# A nanobody against an Smr domain-containing protein

A lone phenylalanine lies among leucines and alanines at one site on an Smr domain-containing protein from Burkholderiales, where helices meet strands and loops. This study followed mutations in a nanobody (VHH) directed at that surface. All structures and outcomes were computed, and none was confirmed by experiment.

Target sequence: MLQALSDEIDVESLLDTDETLSFRRDTISLEVVRKLRRGHWSLQAQLDLHGLRRDGAREALGHFISDSARLGLRCVRVIHGKGHGSPGREPVLKGRVRRWLVQKQEVLAFVQARASDGGTGALIVLLNSP

Starting nanobody: QVQLQESGGGLVQPGGSLRLSCSASGSIFRIPLMGWYRQALGKQRELVANITSTGNADYIDSVKGRFTISRDNAKNMVYLQMNSLKPEDTAVYFCNARGWRRLGDSSPGSYWGQGTQVTVSS

Predicted starting complex, target first:
């Protein structure tokens, strides 16, 4: 079990095939993912990582997920920006955020946000709050 | 709530040094990322340096080797040691703290100080 976030984990084997931008734990049904995608849970907090570099973004995300779970939050938004394809910008946060999230035990599932909630620049994350 | 207060700005000659300090009130609130930005007259505010709560620092290229950011978590202080100052470093310097925010309340996700003027005379 990973206690800290790592850039070295291979997350592609953990992502759903047809919805490559989503993730669910083995115990989480596809219906839960569909509910999450439809906005069943209200967003309770957000973290904006746009413009942050890798190490700062990794640490901020880890704190955010742990703090949110400790506070009993169920559903949160992570804004990572759209970054892909920009010649003068590192397009690393989008894939890295997914990689980091699957390592956190508090994360039950995540999906790409609907357009109204940030679209391709954001993830909606369902948490296992105690 | 986090409130930030900068100090240490001033007027220096090229090649000189200054040390900026930023005091953060609200120490029980975890702040994962702190940093310094600057805004020269007529220009957009730009990042200078960031530091994580574990001490990982990042700098823009134009200040690497000359500026050092550091952080004292016990005192909720962040510092910017500025050496070998150049006229191009003239700007208002702002302390920044970035974290997450709860939706449905008035807490911002990012906090800024009032700024401190640094002037490097040619």
């Amino acid at each position: 079990m990973l206690q800290a976030l790592s850039d070295e984990i291979d997350v592609e084997s953990l992502l759903d095939t047809d919805e490559t931008l989503s993730f669910r734990r083995d115990t989480i049904s596809l219906e839960v993912v569909r509910k999450l995608r439809r906005g069943h849970w209200s967003l309770q907090a957000q973290l904006d990582l746009h413009g942050l570099r890798r190490d700062g973004a990794r640490e901020a995300l880890g704190h955010f997920i742990s703090d949110s779970a400790r506070l009993g939050l169920r559903c949160v938004r992570v804004i990572h920006g759209k970054g892909h394809g920009s010649p003068g910008r590192e397009p690393v946060l989008k894939g890295r955020v997914r990689r980091w999230l699957v390592q956190k035990q508090e994360v039950l599932a995540f999906v790409q946000a609907r357009a109204s909630d940030g679209g391709t620049g954001a993830l909606i994350v369902l948490l296992n709050s105690p | 709530q986090v409130q930030l207060q900068e100090s240490g700005g001033g007027l220096v000659q090229p090649g000189g040094s200054l040390r900026l300090s930023c005091s953060a009130s609200g120490s029980i609130f975890r702040i994962p990322l702190m940093g310094w930005y600057r805004q020269a007259l007529g220009k957009q505010r730009e990042l200078v340096a960031n530091i994580t709560s574990t001490g990982n620092a990042d700098y823009i290229d134009s200040v690497k080797g000359r500026f050092t950011i550091s952080r004292d978590n016990a005192k909720n202080m962040v510092y910017l040691q500025m050496n070998s100052l150049k006229p191009e470093d003239t700007a208002v310097y702002f302390c920044n703290a970035r974290g997450w925010r709860r939706l449905g309340d008035s807490s911002p996700g990012s906090y800024w100080g009032q700024g401190t003027q640094v002037t490097v005379s040619s």

Numbering runs sequentially along each chain, without an antibody scheme. Mutations always refer to the nanobody, and each design was compared with the parent sequence, the best found up to that point.

## 1. T52S/R101P/L103I

In CDR2, Thr52 hydrogen-bonded to target Glu59. In CDR3, Arg101 paired its backbone with target Gln46, while Leu103 paired with Gln44 and lay along Leu43 through Gln46.

The design scored far below the starting sequence and yielded no reliable complex. Proline lacks an amide hydrogen and isoleucine branches close to the backbone, so either may have disturbed the pairing.

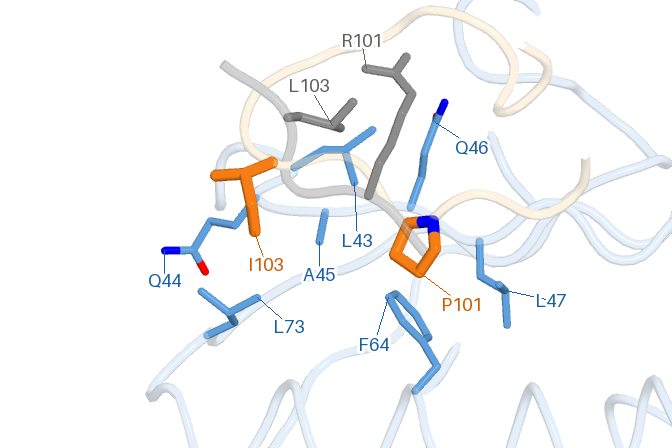
L103I and R101P are shown near target Leu43 through Leu47, with old side chains in gray, new ones in orange and target residues in blue. Each close-up shows one of several predicted models, with close polar atoms joined by dashes; a bond that most other predictions lack is treated as absent in the text.

## 2. S53N/R101H/L103D

Ser53 of CDR2 hydrogen-bonded to target Glu59, and Arg101 and Leu103 ran beside the target's Leu43–Gln46 segment.

Predicted binding was far worse, and the nanobody could not be placed with confidence. Aspartate is a poor substitute for leucine's nonpolar surface, which offers one possible explanation.

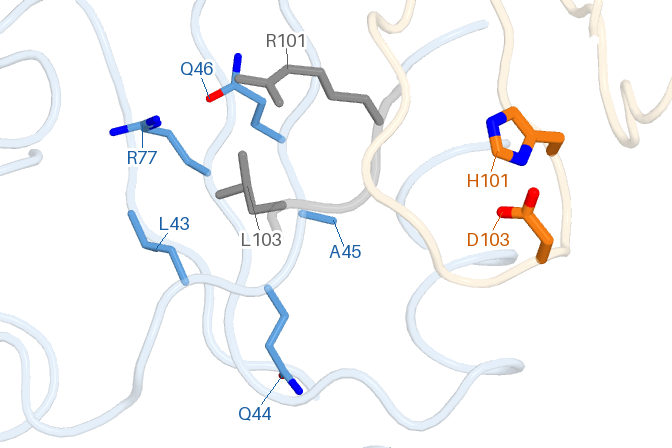
L103D and R101H appear near target Leu43 through Gln46 and Arg77, with the variant laid onto the earlier design's pose.

## 3. N56I/G99Q

Asn56 of CDR2 had no persistent partner, and Gly99 of CDR3 only grazed target Leu47.

This pair was predicted to improve binding and was carried forward. Ile56 rested against target Asp55, while Gln99 merely brushed Leu47 and Asp67. In CDR1, Phe29 settled against target Asp67 and Leu71, and Arg30 lost its salt bridge to Asp67 but escaped the like charge of Arg70. Added packing may explain the gain, although neither mutation was tested alone.

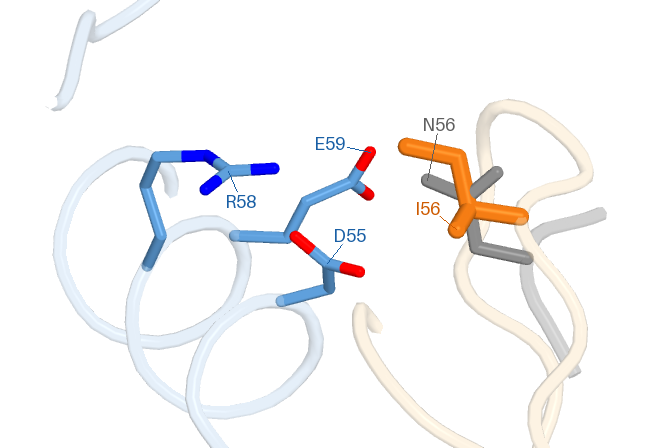
N56I is shown with target Asp55, Arg58 and Glu59.

## 4. F29S/P32R/R101W

Phe29 lay against target Asp67 and Leu71, Pro32 touched Ala60 and His63, and Arg101 kept its backbone bond to Gln46.

The result fell far below the parent sequence, with no dependable binding geometry. Removing an aromatic ring and bringing a charge toward a largely nonpolar patch could each have been costly.

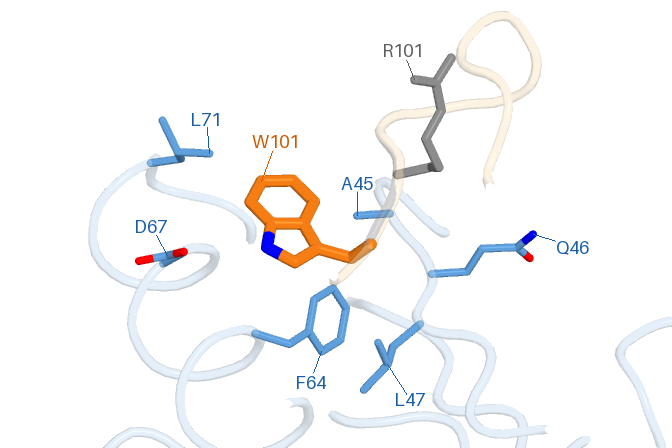
R101W is shown with target Ala45, Gln46, Leu47 and Phe64.

## 5. P32F/R101V/R102L

Pro32 of CDR1 contacted target Ala60 and His63. Arg101 was backbone-bonded to Gln46, and Arg102 leaned on Leu73.

The design scored above the parent sequence and replaced it. Phe32 reached target Leu47 and Leu52 as well as Ala60, Val101 preserved the backbone bond, and Leu102 made only glancing contacts. Filling the hydrophobic patch plausibly helped, though the three mutations were not separated.

The gain came despite lost hydrogen bonds from Ser53 to target His63 and from Trp100 to Asp67. Arg98 also left target Leu52, and framework Lys64 approached the like-charged target Arg53.

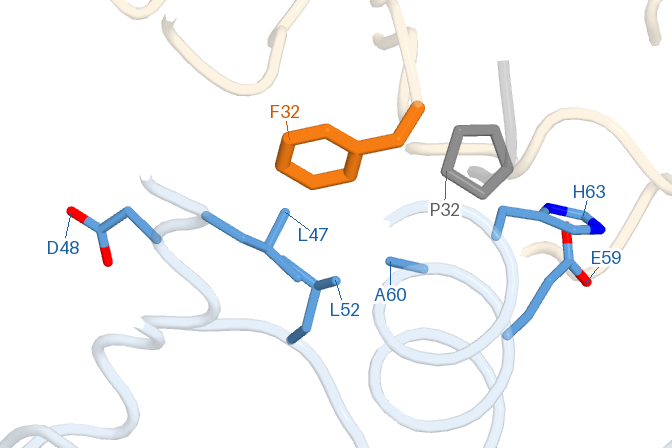
P32F is shown among target Leu47, Leu52, Ala60 and His63.

## 6. F29V/D58Y/R98N

Phe29 touched target Asp67, Asp58 formed a salt bridge with Arg53, and Arg98 hydrogen-bonded to the backbone of Asp48 and His50.

These mutations were predicted to impair binding severely. Val29 and Asn98 had no lasting contacts, and Tyr58 lay against target Arg53 without complementing its charge. Asparagine was probably too short to replace arginine. Arg30 regained its salt bridge to target Asp67, evidently without making up the difference.

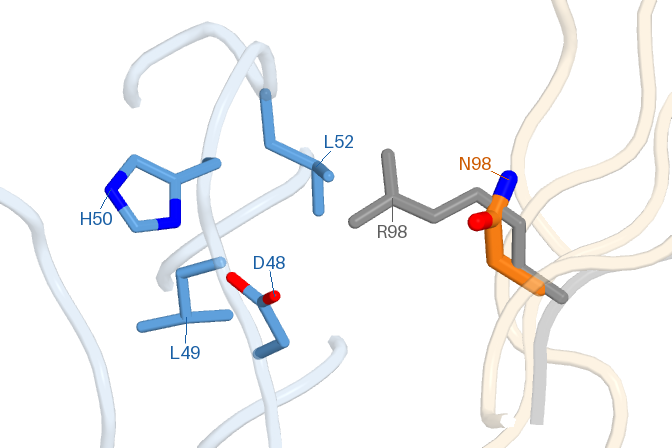
R98N is shown near target Asp48, Leu49, His50 and Leu52.

## 7. T54V/V101W

Thr54 of CDR2 packed against target Glu59 and hydrogen-bonded to it through backbone and side chain. Val101 paired with Gln46.

The variant was predicted to bind worse. Val54 kept only the packing, and Thr52 also lost its bond to target Glu59. Trp101 retained the pairing and added contact with Gln46, but Trp100 parted from Leu71. Since valine resembles threonine without the hydroxyl, lost hydrogen bonding was a likely contributor.

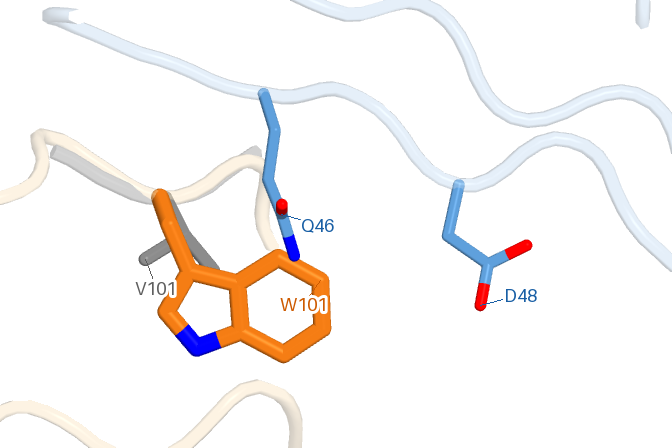
V101W is shown beside target Gln46 and Asp48.

## 8. F32M/R98W/V101F

Phe32 covered target Leu47, Leu52 and Ala60, Arg98 bonded to the backbone of Asp48 and His50, and Val101 paired with Gln46.

This combination scored far below the parent sequence. Met32 exchanged target Leu52 for His63, Trp98 lay on Leu52 without arginine's hydrogen bonds, and Phe101 stayed paired with Gln46 while packing against it. Nonpolar bulk seemed unable to replace donors suited to backbone carbonyls.

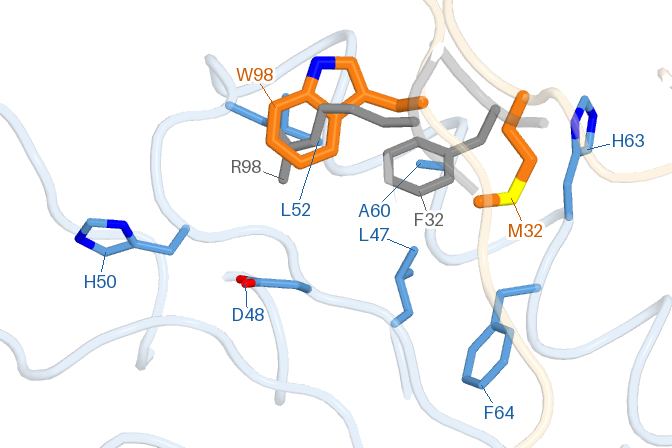
F32M and R98W are shown with target Leu47, Asp48, His50, Leu52, Ala60 and His63.

## 9. F32L/L33I/S53D

Phe32 and Leu33 shared target Leu52, with Phe32 also on Leu47 and Ala60. Ser53 hydrogen-bonded to Glu59.

A large loss of binding was predicted. Leu32 no longer reached target Leu52, although Ile33 touched both it and Ala60. Asp53 bonded to His63 but put a negative charge beside Glu59. Thr54 lost its backbone bond to Glu59, and Asp58 lost its salt bridge and neared target Asp55. Repulsion may have displaced CDR2, a cost that new contacts with target Arg53 did not offset.

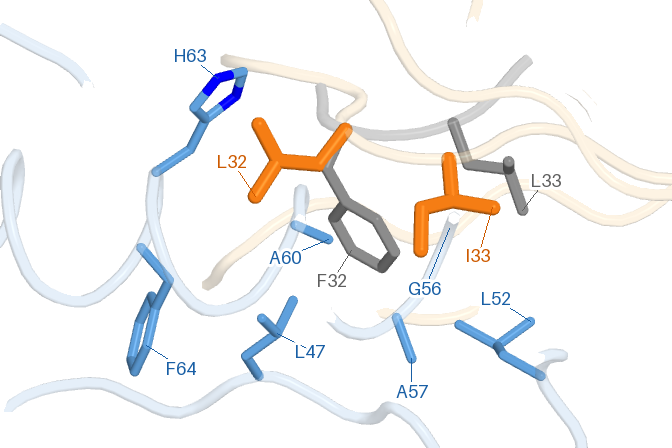
F32L and L33I are shown near target Leu47, Leu52 and Ala60.

## 10. T52N/S53H/R98N

Thr52 and Ser53 both hydrogen-bonded to target Glu59, while Arg98 engaged the backbone of Asp48 and His50.

The design was predicted to bind far worse. Asn52 hardly reached target Glu59, His53 turned to His63, and Asn98 again found no partner. Even the unchanged Thr54 lost hold of Glu59, suggesting that the CDR2 contacts depended on local fit as well as polarity.

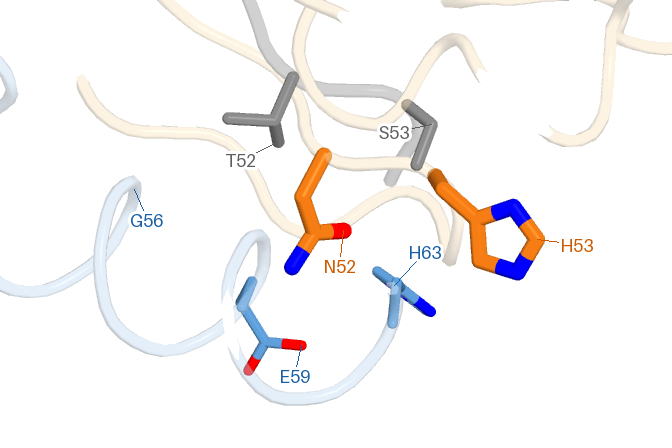
S53H and T52N are shown with target Gly56, Glu59 and His63.

## 11. T54K/W100E

Thr54 hydrogen-bonded to target Glu59, and Trp100 of CDR3 sat among Ala45, Leu47, Phe64 and Leu71.

The pair scored far below the parent sequence. Lys54 touched target Glu59 without forming a salt bridge. Glu100 bonded to His63 and still met Phe64, but gave up the other nonpolar contacts and lay near the like charge of Asp67. A carboxylate was probably ill suited to this hydrophobic hollow.

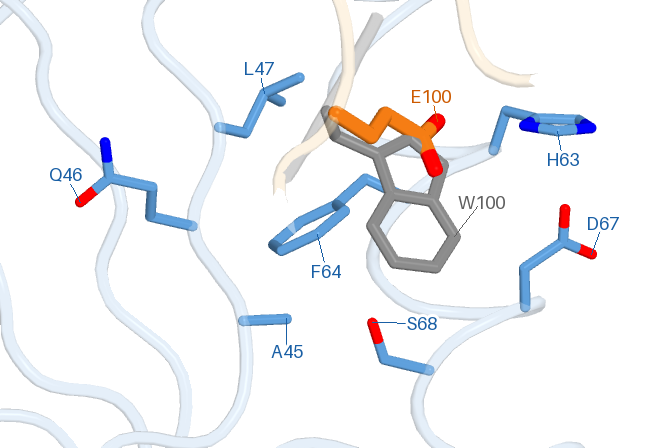
W100E is shown among target Ala45, Leu47, His63, Phe64 and Asp67.

## 12. F32W/I56R

Phe32 occupied the patch formed by target Leu47, Leu52 and Ala60, and Ile56 rested on Asp55 and Glu59.

Binding was predicted to be much worse. Yet Trp32 kept the same partners, and Arg56, although it left Glu59, gained a salt bridge to target Asp55. The contacts did not explain so large a loss.

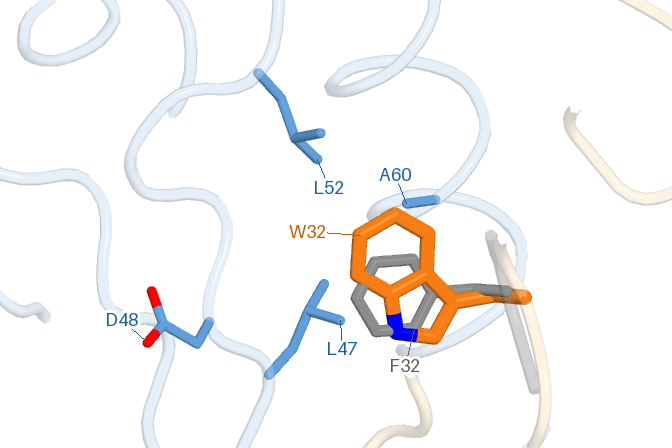
F32W is shown with target Leu47, Asp48, Leu52 and Ala60.

## 13. F29Y/T52K

Phe29 lay against target Asp67, and Thr52 hydrogen-bonded to Glu59.

The mutations were predicted to impair binding greatly. Tyr29 made no sustained contact, and Lys52 lay on target Gly56 instead of pairing with Glu59. Thr54 lost a hydrogen bond to Glu59, and Ile56 slipped off Asp55. Lysine may have been too long for the space, despite its complementary charge.

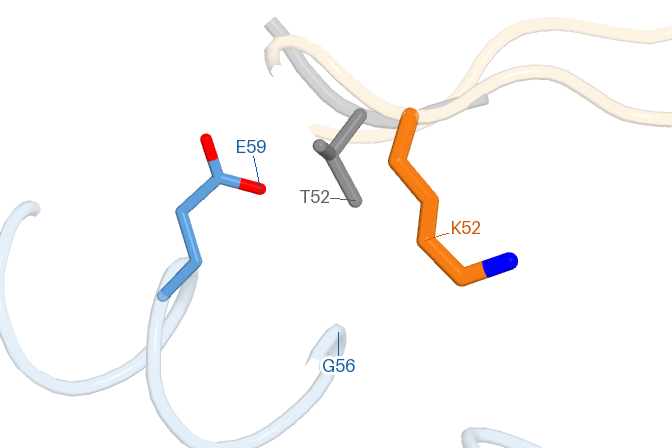
T52K is shown near target Gly56 and Glu59.

## 14. S53L/I56T

Ser53 hydrogen-bonded to target Glu59, and Ile56 packed against Asp55 and Glu59.

The design scored about level with the parent sequence, which was retained. Leu53 only skimmed target Glu59 and His63, and Thr56 scarcely met Glu59. Thr52 and Thr54 kept their bonds, suggesting that the lost contacts were dispensable while the threonines held.

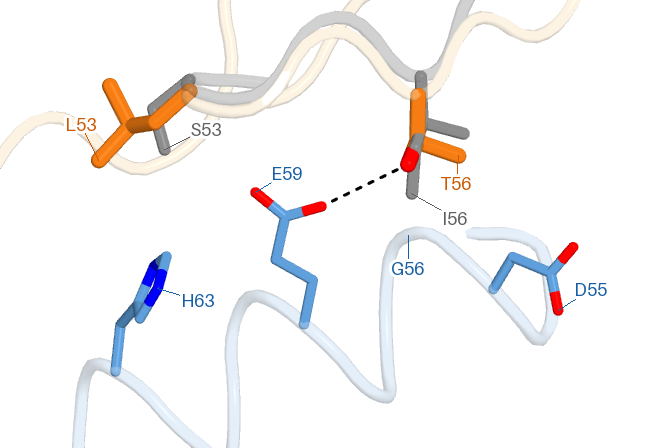
I56T and S53L are shown with target Asp55, Gly56, Glu59 and His63.

## 15. L33K/L103V

Leu33 touched target Leu52, while Leu103 lay along Leu43 through Gln46 and paired its backbone with Gln44.

The variant fell far below the parent sequence, and no credible complex emerged. Lysine may have brought charge onto a nonpolar surface. Every replacement of Leu103 had now ended this way, though always alongside other mutations.

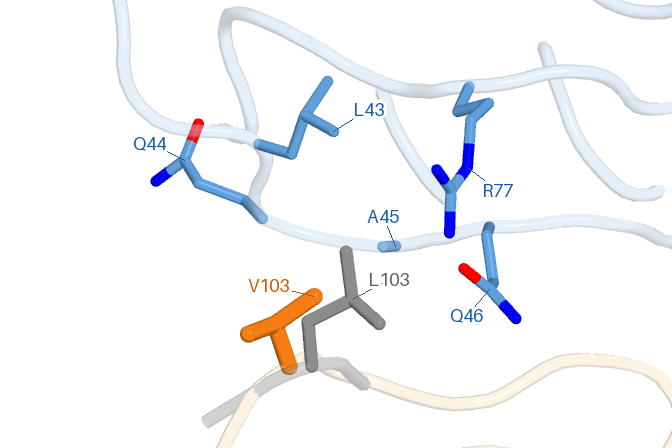
L103V is shown beside target Leu43 through Gln46 and Arg77.

## 16. T54K/V101F

Thr54 held target Glu59 through packing and hydrogen bonds, and Val101 was backbone-paired with Gln46.

This design was predicted to bind worse. Lys54 kept only its packing, while Phe101 preserved the pairing and added contact with Gln46. The lost hydrogen bonds were again a plausible cause. The drop was smaller than with T54K/W100E, pointing to W100E as a substantial cost in that design.

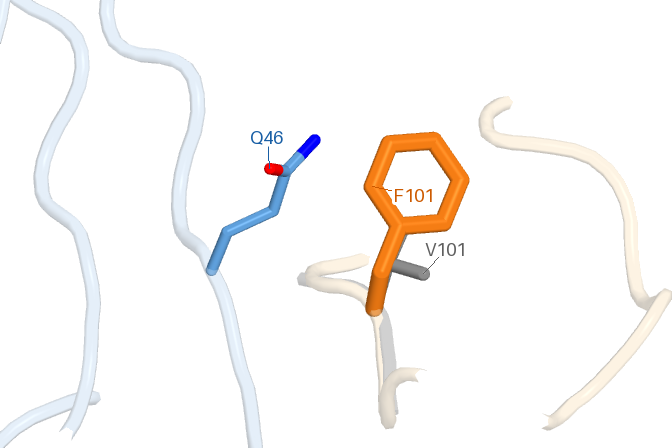
V101F is shown beside target Gln46.

## 17. D58G/V101L

Asp58 lay against target Arg53 in a salt bridge, and Val101 paired with Gln46.

The design scored far below the parent sequence. Gly58 lost contact with the target, whereas Leu101 maintained the backbone bond. Removal of the salt bridge was the likelier cause, in keeping with the other designs that lost it.

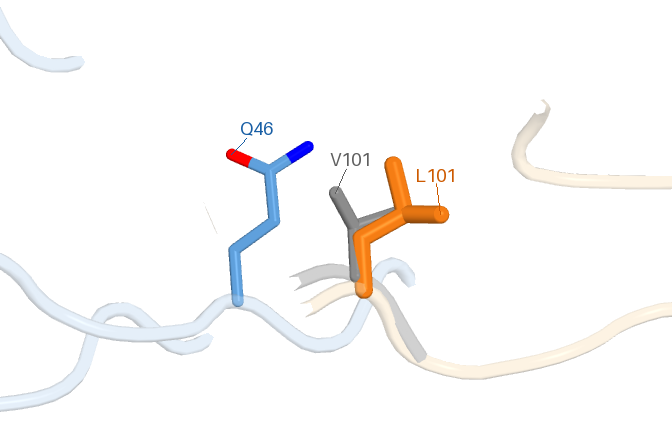
V101L is shown beside target Gln46.

## What the target wants from a binder

The best design was design 5, carrying N56I/G99Q and P32F/R101V/R102L. It had a confidently modelled interface and was predicted to bind far better than the starting nanobody.

Final sequence: QVQLQESGGGLVQPGGSLRLSCSASGSIFRIFLMGWYRQALGKQRELVANITSTGIADYIDSVKGRFTISRDNAKNMVYLQMNSLKPEDTAVYFCNARQWVLLGDSSPGSYWGQGTQVTVSS

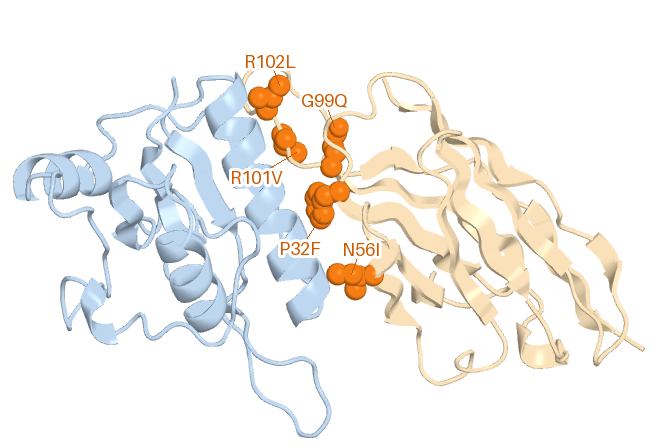
The final complex is shown with the target in pale blue, the nanobody in pale orange and the side chains that differ from the start as orange spheres.

The predictions favored nonpolar side chains over the target's hydrophobic surface: Trp100 against Ala45, Leu47, Phe64 and Leu71, Phe32 on Leu47, Leu52 and Ala60, and Leu33 on Leu52. Leu103 and Val101 supplied backbone pairing with target Gln44 and Gln46. That pairing survived several side chains at nanobody position 101, but greater bulk there brought no evident benefit. Phe29, beside target Asp67, was never replaced to advantage.

Among polar contacts, the predictions favored the small hydroxyl-bearing Thr52 and Thr54 at target Glu59, acidic Asp58 opposite Arg53, and the long donor Arg98 at the backbone of Asp48 and His50. Nanobody positions 53 and 56 tolerated leucine and threonine together.

The predictions argued against charge in the hydrophobic patches, acids near target Glu59 or Asp67, lysine in place of the threonines, and replacement of Phe32, Asp58, Arg98 or Leu103. Because every design combined mutations, these preferences remained inferences.